Researcher: The target is RusA, a bacterial crossover junction endodeoxyribonuclease that resolves Holliday junctions. The site is a mostly helical surface with adjoining loops, and the binder is a 64-residue minibinder.

Target sequence: MIEIVLSQVPVPKSNRYVRRKGGKVFKPPRVKNWEVRALWEISQQYSGKPLEGKLSMDVVLVLPNNRKRDIDNMLKSLWDILERAGVIKNDHQIYEIRTIKKVIKGEQKTIVRIKEFTEDH

Starting binder: QNIPEPFFAQIFYRGYMKYLRDNPEAISNLLGDETFRKALEEYLKKHPEYREEFERVMKEYAQQ

Computed backbone of the complex, before any changes:
């Protein structure tokens, strides 16, 4: 089992790009800030090869306010950053996911626990 | 305290410093972290070819 603690919650997938005048899409600074800090924080906590095989994942999302944020959009961003950081090879490896969303005013973090997924009969 | 080389390679290598130029605020925010500053200095000692451009980008960002 590995555990990674991020100081921020993922930017939801639907909010990662905006369209500029002229039809080009771009990442806002807020998204870039989250991605860079997440990659740095993961690099401090995990230095192994990408995990192999089927995975079970537990996620705790501590949100700083009650703004509407869908768990699935945040998970897609989290999985993308874990793949970019080399923790997992691809989110297709995730066979079991449990996610809890909590609101604690003024606090923000993401706790990720990953282990091998074992199939029961 | 071994900071993985791949992280800094993403910042400096791809696109000939493009990641740094596209994300100066994000890197500036990390400079508040002492562990990051120490690791960055060690990396720049091993890769002195990046130091001048790094300092130029961060100086320009700080003056805005």

How do the two meet?

Modeller: Binder F7, F8, L30, F36 and A39 gather around target W40. Binder Y19, A26 and L30 cover target V36, while the backbones of binder D22 and A26 hydrogen-bond to target K32 and N33, respectively. All structures and outcomes here come from computed predictions, with no affinity measured. Each trial edits the best binder so far, called the reference, and is compared with it.

Researcher: What do Y19F and D33E do?

Modeller: Together they are predicted to be beneficial, and the variant becomes the reference. Binder position 19, in helix 2, stays against target V36 without its hydroxyl. Binder loop residue D33 only grazes target W40, whereas E33 forms a salt bridge with target R37. The longer acid's reach is a plausible reason, though neither edit is isolated.

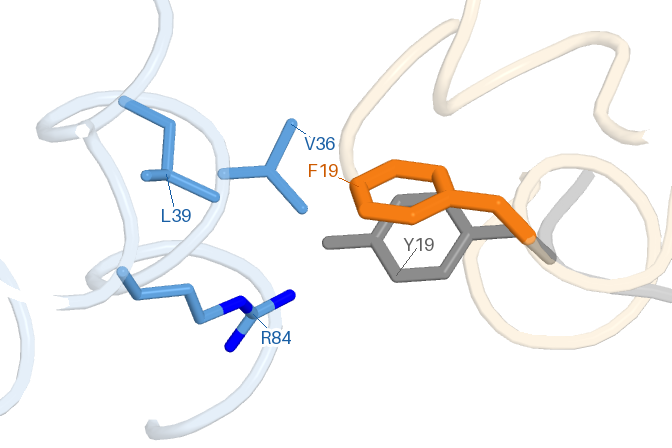
Y19F is shown near target V36, L39 and R84, with the old side chain gray, the new one orange and target residues blue. Throughout, dashed lines are the polar contacts of just the one model drawn; some don't hold up in repeat predictions, and the text doesn't count them.

Researcher: And F7I with A39Y?

Modeller: That pair is far inferior by the score and is dropped. In the reference, F7 in binder helix 1 rests against target L39 and W40, and A39 in binder helix 4 also meets W40. The variant cannot be placed reliably. Losing an aromatic face or crowding a small residue's space could each be responsible.

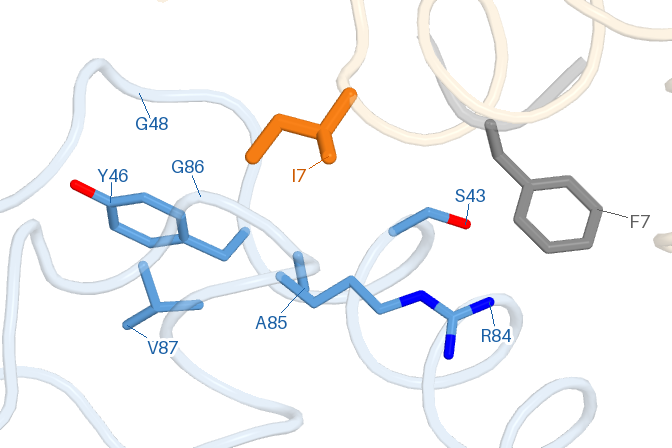
F7I is overlaid on the reference pose near target S43, Y46, R84 and A85.

Researcher: How about N23E and E33H?

Modeller: They are predicted to weaken binding greatly, so the reference stands. There, binder loop residue N23 contacts target V36, and E33 pairs with target R37. The variant has no dependable docking geometry. A mostly neutral histidine would probably forfeit the salt bridge, and glutamate would put charge beside a nonpolar valine.

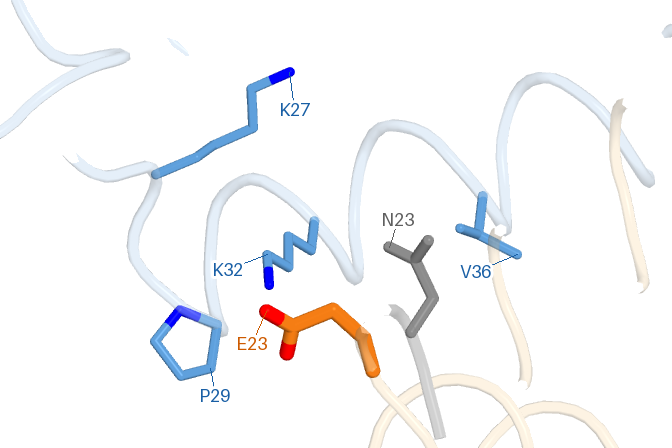
N23E is superimposed on the reference pose beside target K27, P29, K32 and V36.

Researcher: What happens with P4G alone?

Modeller: It is expected to help, and it is kept. Proline in this binder loop lies against target W40 and S43, which glycine only brushes, while binder F7 gains contact with target V36. A more flexible loop may let the neighbouring helix settle more favorably.

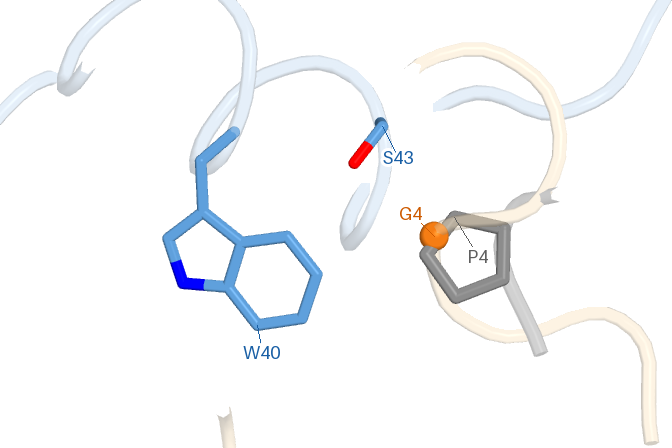
P4G is shown with target W40 and S43.

Researcher: What about E25D?

Modeller: It is predicted to be strongly deleterious and is discarded. E25, in binder helix 3, hydrogen-bonds to target N33, but aspartate makes only glancing contact with target P29 and N33. Binder F19 gains contact with target L39, without compensating. Since the charge is unchanged, shorter reach is a likely cause.

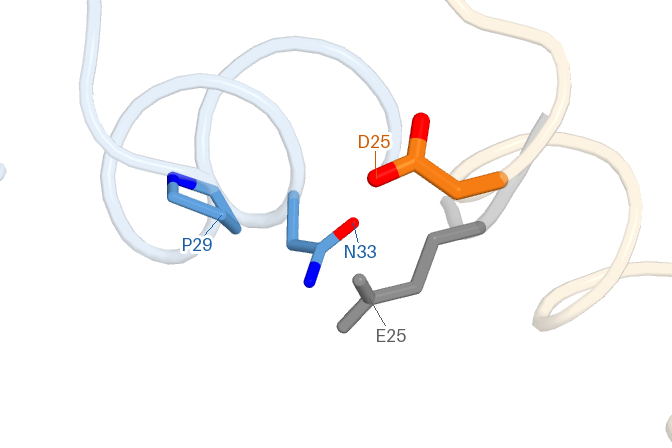
E25D appears beside target P29 and N33.

Researcher: And E25Y combined with A39E?

Modeller: By the score, this is far inferior, and neither edit is kept. How the variant docks is uncertain. Tyrosine may fail to reproduce the hydrogen bond from binder E25 to target N33, while glutamate adds size and charge where binder A39 meets target W40.

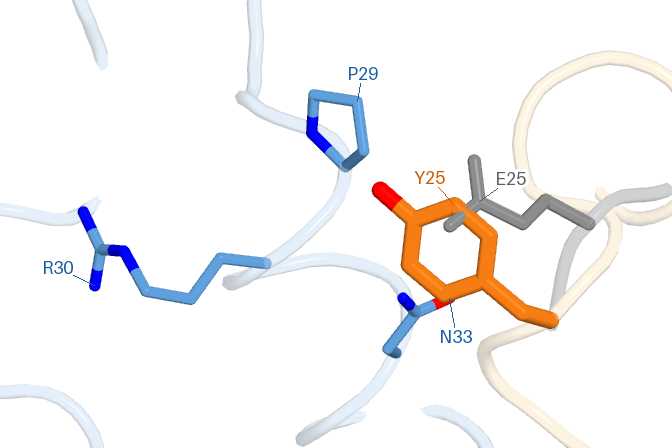
E25Y is laid onto the reference pose near target P29, R30 and N33.

Researcher: How do I3F and F7W fare?

Modeller: They are expected to hurt badly, leaving the reference unchanged. Before the edits, binder loop residue I3 contacts target Q44, and binder F7 fits against target V36, L39 and W40. Afterwards, no trustworthy arrangement emerges. Both side chains grow, so crowding is possible at either position.

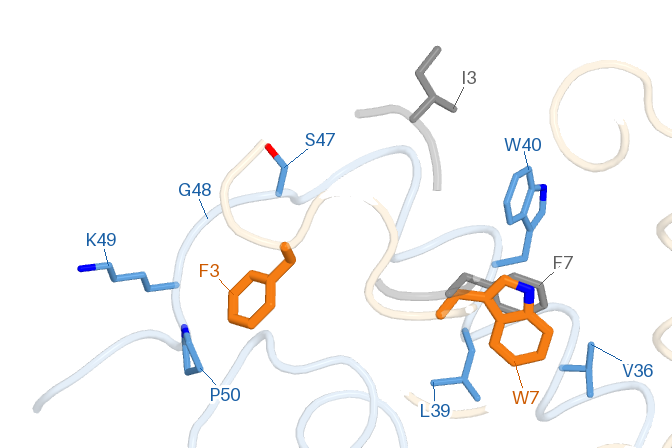
F7W and I3F are shown with target residues including V36, L39, W40 and S47.

Researcher: What does Q10W do?

Modeller: It is predicted to weaken binding substantially, so glutamine stays. Q10, in binder helix 1, scarcely reaches target L39, whereas tryptophan lies against it. That added contact does not explain the outcome.

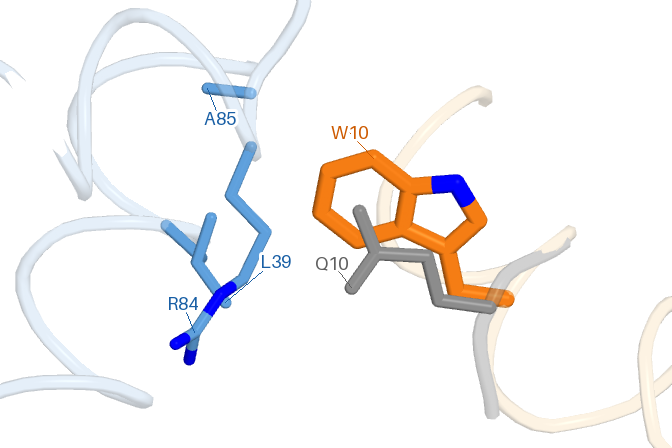
Q10W is drawn with target L39, R84 and A85.

Researcher: What about E25V?

Modeller: This edit is far inferior by the score and is set aside. The variant's placement is unreliable, but valine's side chain cannot replace the hydrogen bond to target N33. Its branching near the backbone may also suit binder helix 3 poorly.

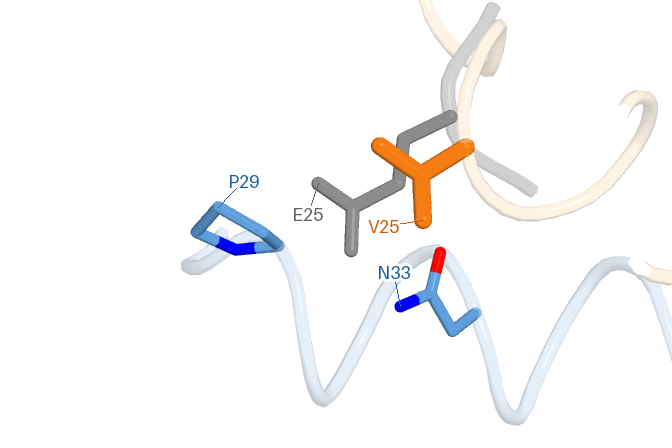
E25V is shown near target P29 and N33.

Researcher: And F8I?

Modeller: It is predicted to be neutral, and the reference retains F8. Either side chain in binder helix 1 contacts target W40, and the variant adds a hydrogen bond between the backbones of binder G4 and target S43. Hydrophobic contact without a ring appears sufficient here.

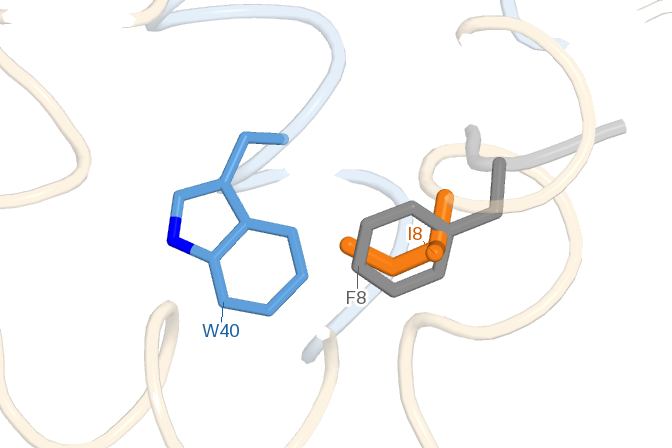
F8I appears next to target W40.

Researcher: What follows from P6K?

Modeller: The edit is predicted to strengthen binding and enters the reference. Proline, early in binder helix 1, has no consistent target contact. Lysine reaches a target loop, lying along S47 and hydrogen-bonding to the G48 backbone, while binder F19 gains contact with target L39. A long side chain ending in a donor seems well suited to this loop's backbone oxygens.

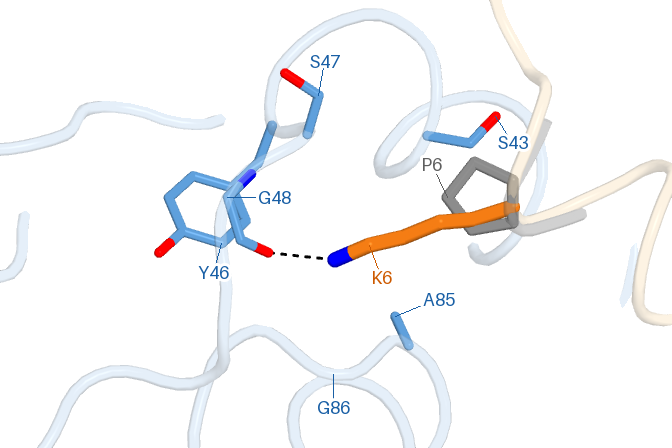
P6K is shown with target residues including Y46, S47 and G48.

Researcher: How does F36S compare?

Modeller: It is expected to hurt considerably and is not adopted. F36, in binder helix 4, sits against target W40, and with serine the complex has no well-defined arrangement. A small polar group probably cannot supply the nonpolar surface that covers the tryptophan.

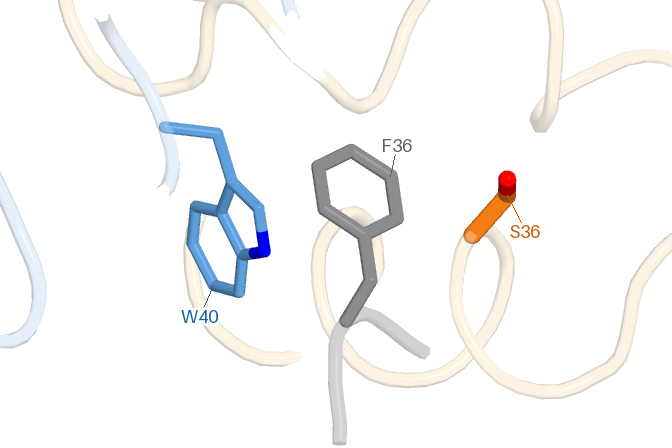
F36S is overlaid on the reference pose beside target W40.

Researcher: What about F7Y with L30P?

Modeller: The combination is predicted to be severely deleterious, so both are dropped. In the reference, binder F7 contacts target V36, L39 and W40, and binder L30 also meets W40. The variant's docking is unresolved. Tyrosine could bury a hydroxyl and proline could disrupt binder helix 3, but the trial cannot separate these effects.

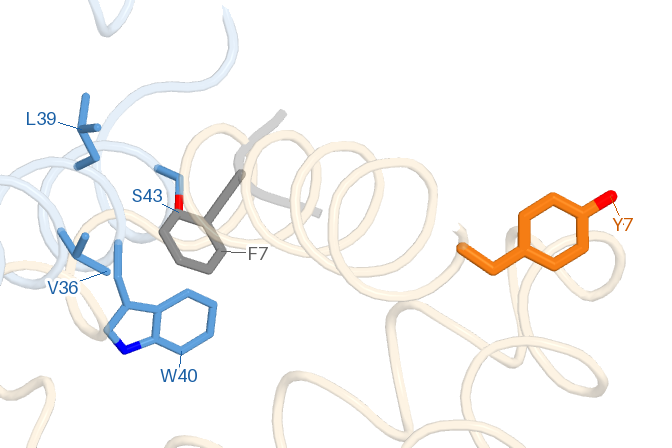
F7Y is superimposed on the reference pose with target V36, L39, W40 and S43.

Researcher: And Q10R?

Modeller: Arginine is superior by the score and is carried forward. Glutamine only skims target L39 and R84, whereas binder R10 rests against L39 and hydrogen-bonds to the R84 backbone, despite the nearby like charge. Tryptophan also reaches L39, so the hydrogen bond or arginine's slender, flexible shape more plausibly explains the gain.

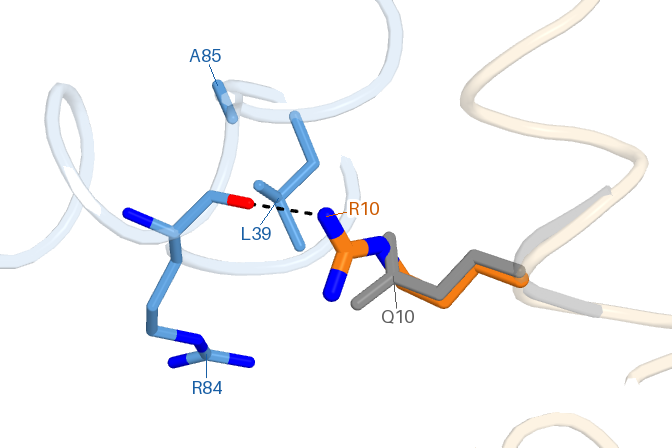
Q10R is drawn beside target L39, R84 and A85.

Researcher: What do I11L, Y16D and T35I do together?

Modeller: They are expected to help, and all three join the reference. Binder positions 11, in helix 1, and 16, in a loop, lack persistent target contacts before and after. Position 35, in helix 4, remains at the fringe of target W40 and Q44. The contact of binder K6 with target S47, seen earlier, is regained. These contacts leave the improvement largely unexplained, and no single edit can be credited.

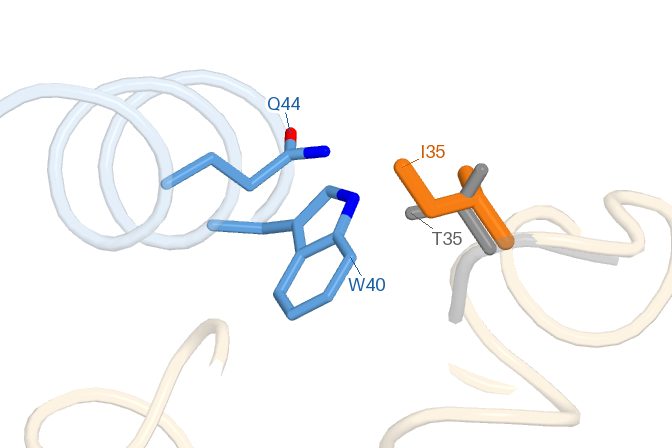
T35I is shown with target W40 and Q44.

Researcher: How about E33P?

Modeller: It is predicted to weaken binding sharply, so glutamate remains. The binder loop loses its salt bridge with target R37, and proline finds no lasting partner. The hydrogen bonds from binder E25 and A26 to target N33 also disappear, suggesting that the disturbance spreads to binder helix 3.

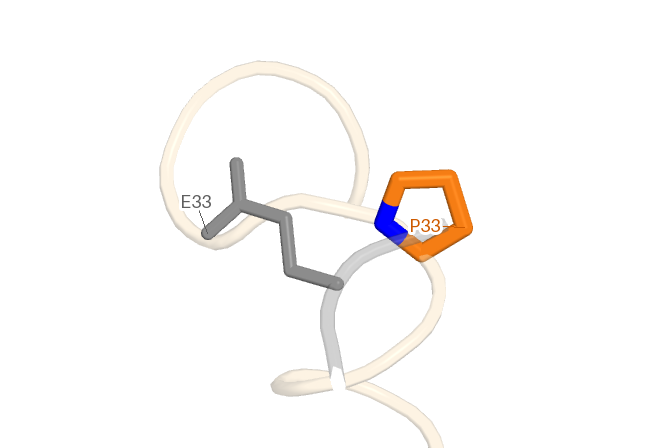
E33P is shown with the old binder laid onto the new pose and no target residue close enough to draw.

Researcher: What does F36R give?

Modeller: A design far inferior by the score, which is not kept. Binder F36 contacts target W40, but the arginine variant cannot be positioned with confidence. As with serine, losing the hydrophobic ring is a likely cause, and positive charge near target R37 might add a penalty.

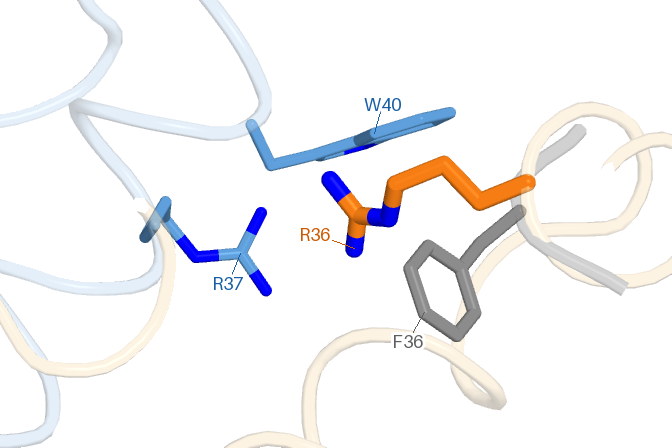
F36R is laid onto the reference pose near target R37 and W40.

Researcher: And D22P with E25F?

Modeller: These are expected to hurt greatly, and the reference holds. There, the backbone of D22 in binder helix 2 hydrogen-bonds to target K32, and binder E25 to target N33. No credible placement emerges for the variant. Proline may distort that backbone, and phenylalanine lacks glutamate's accepting oxygens, so either could contribute.

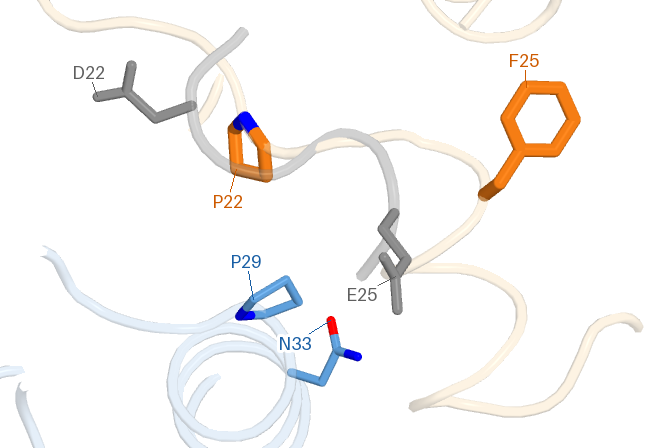
D22P and E25F are overlaid on the reference pose with target P29 and N33.

Researcher: What about K6R?

Modeller: It is predicted to be about neutral, so lysine stays. Binder K6 contacts target S47 and bonds to the G48 backbone, while arginine hydrogen-bonds to the backbones of target S47, G48 and A85. Either long, positive donor seems to serve, with no evident benefit from the extra bonds.

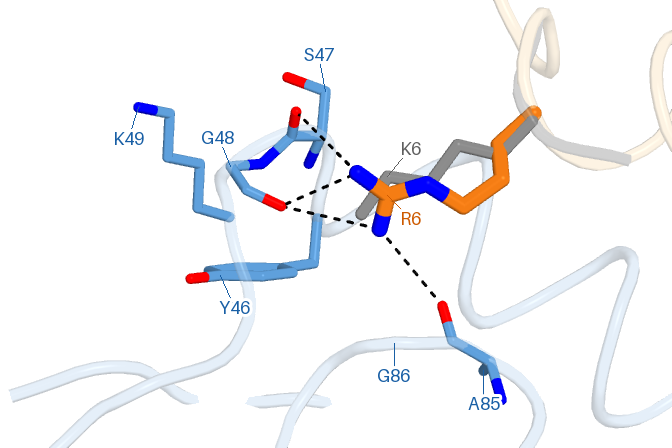
K6R appears with target residues including S47, G48 and A85.

Researcher: Which design is best overall?

Modeller: The one carrying P4G, P6K, Q10R, I11L, Y16D, Y19F, D33E and T35I. It is far superior to the start by the score, and its interface is predicted with confidence.

Final binder: QNIGEKFFARLFYRGDMKFLRDNPEAISNLLGEEIFRKALEEYLKKHPEYREEFERVMKEYAQQ

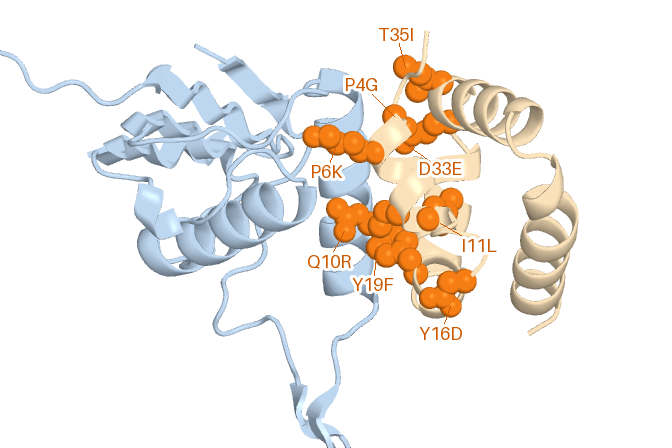
The whole final complex is shown with the target pale blue, the binder pale orange and side chains that differ from the start as orange spheres.

Researcher: What does this target want from a binder?

Modeller: The predictions favor a hydrophobic cover over target V36, L39 and W40, supplied by binder F7, F8, F19, A26, L30, F36 and A39. Binder position 36 prefers phenylalanine to serine or arginine, while position 8 also accepts isoleucine. Keeping binder F7, L30 and a small A39 looks prudent, although that evidence comes from paired edits.

Around this core, they favor polar side chains with enough reach: glutamate at binder 25 for target N33, glutamate at binder 33 for target R37, lysine or arginine at binder 6 for the target backbone around G48, and arginine at binder 10 for the backbone of target R84. Binder D22 and A26 add backbone hydrogen bonds, and glycine is preferred to proline at binder 4.

They disfavor shortening binder E25 or making it hydrophobic, placing tryptophan at binder 10 or proline at binder 33, and putting polar side chains where binder F36 covers target W40.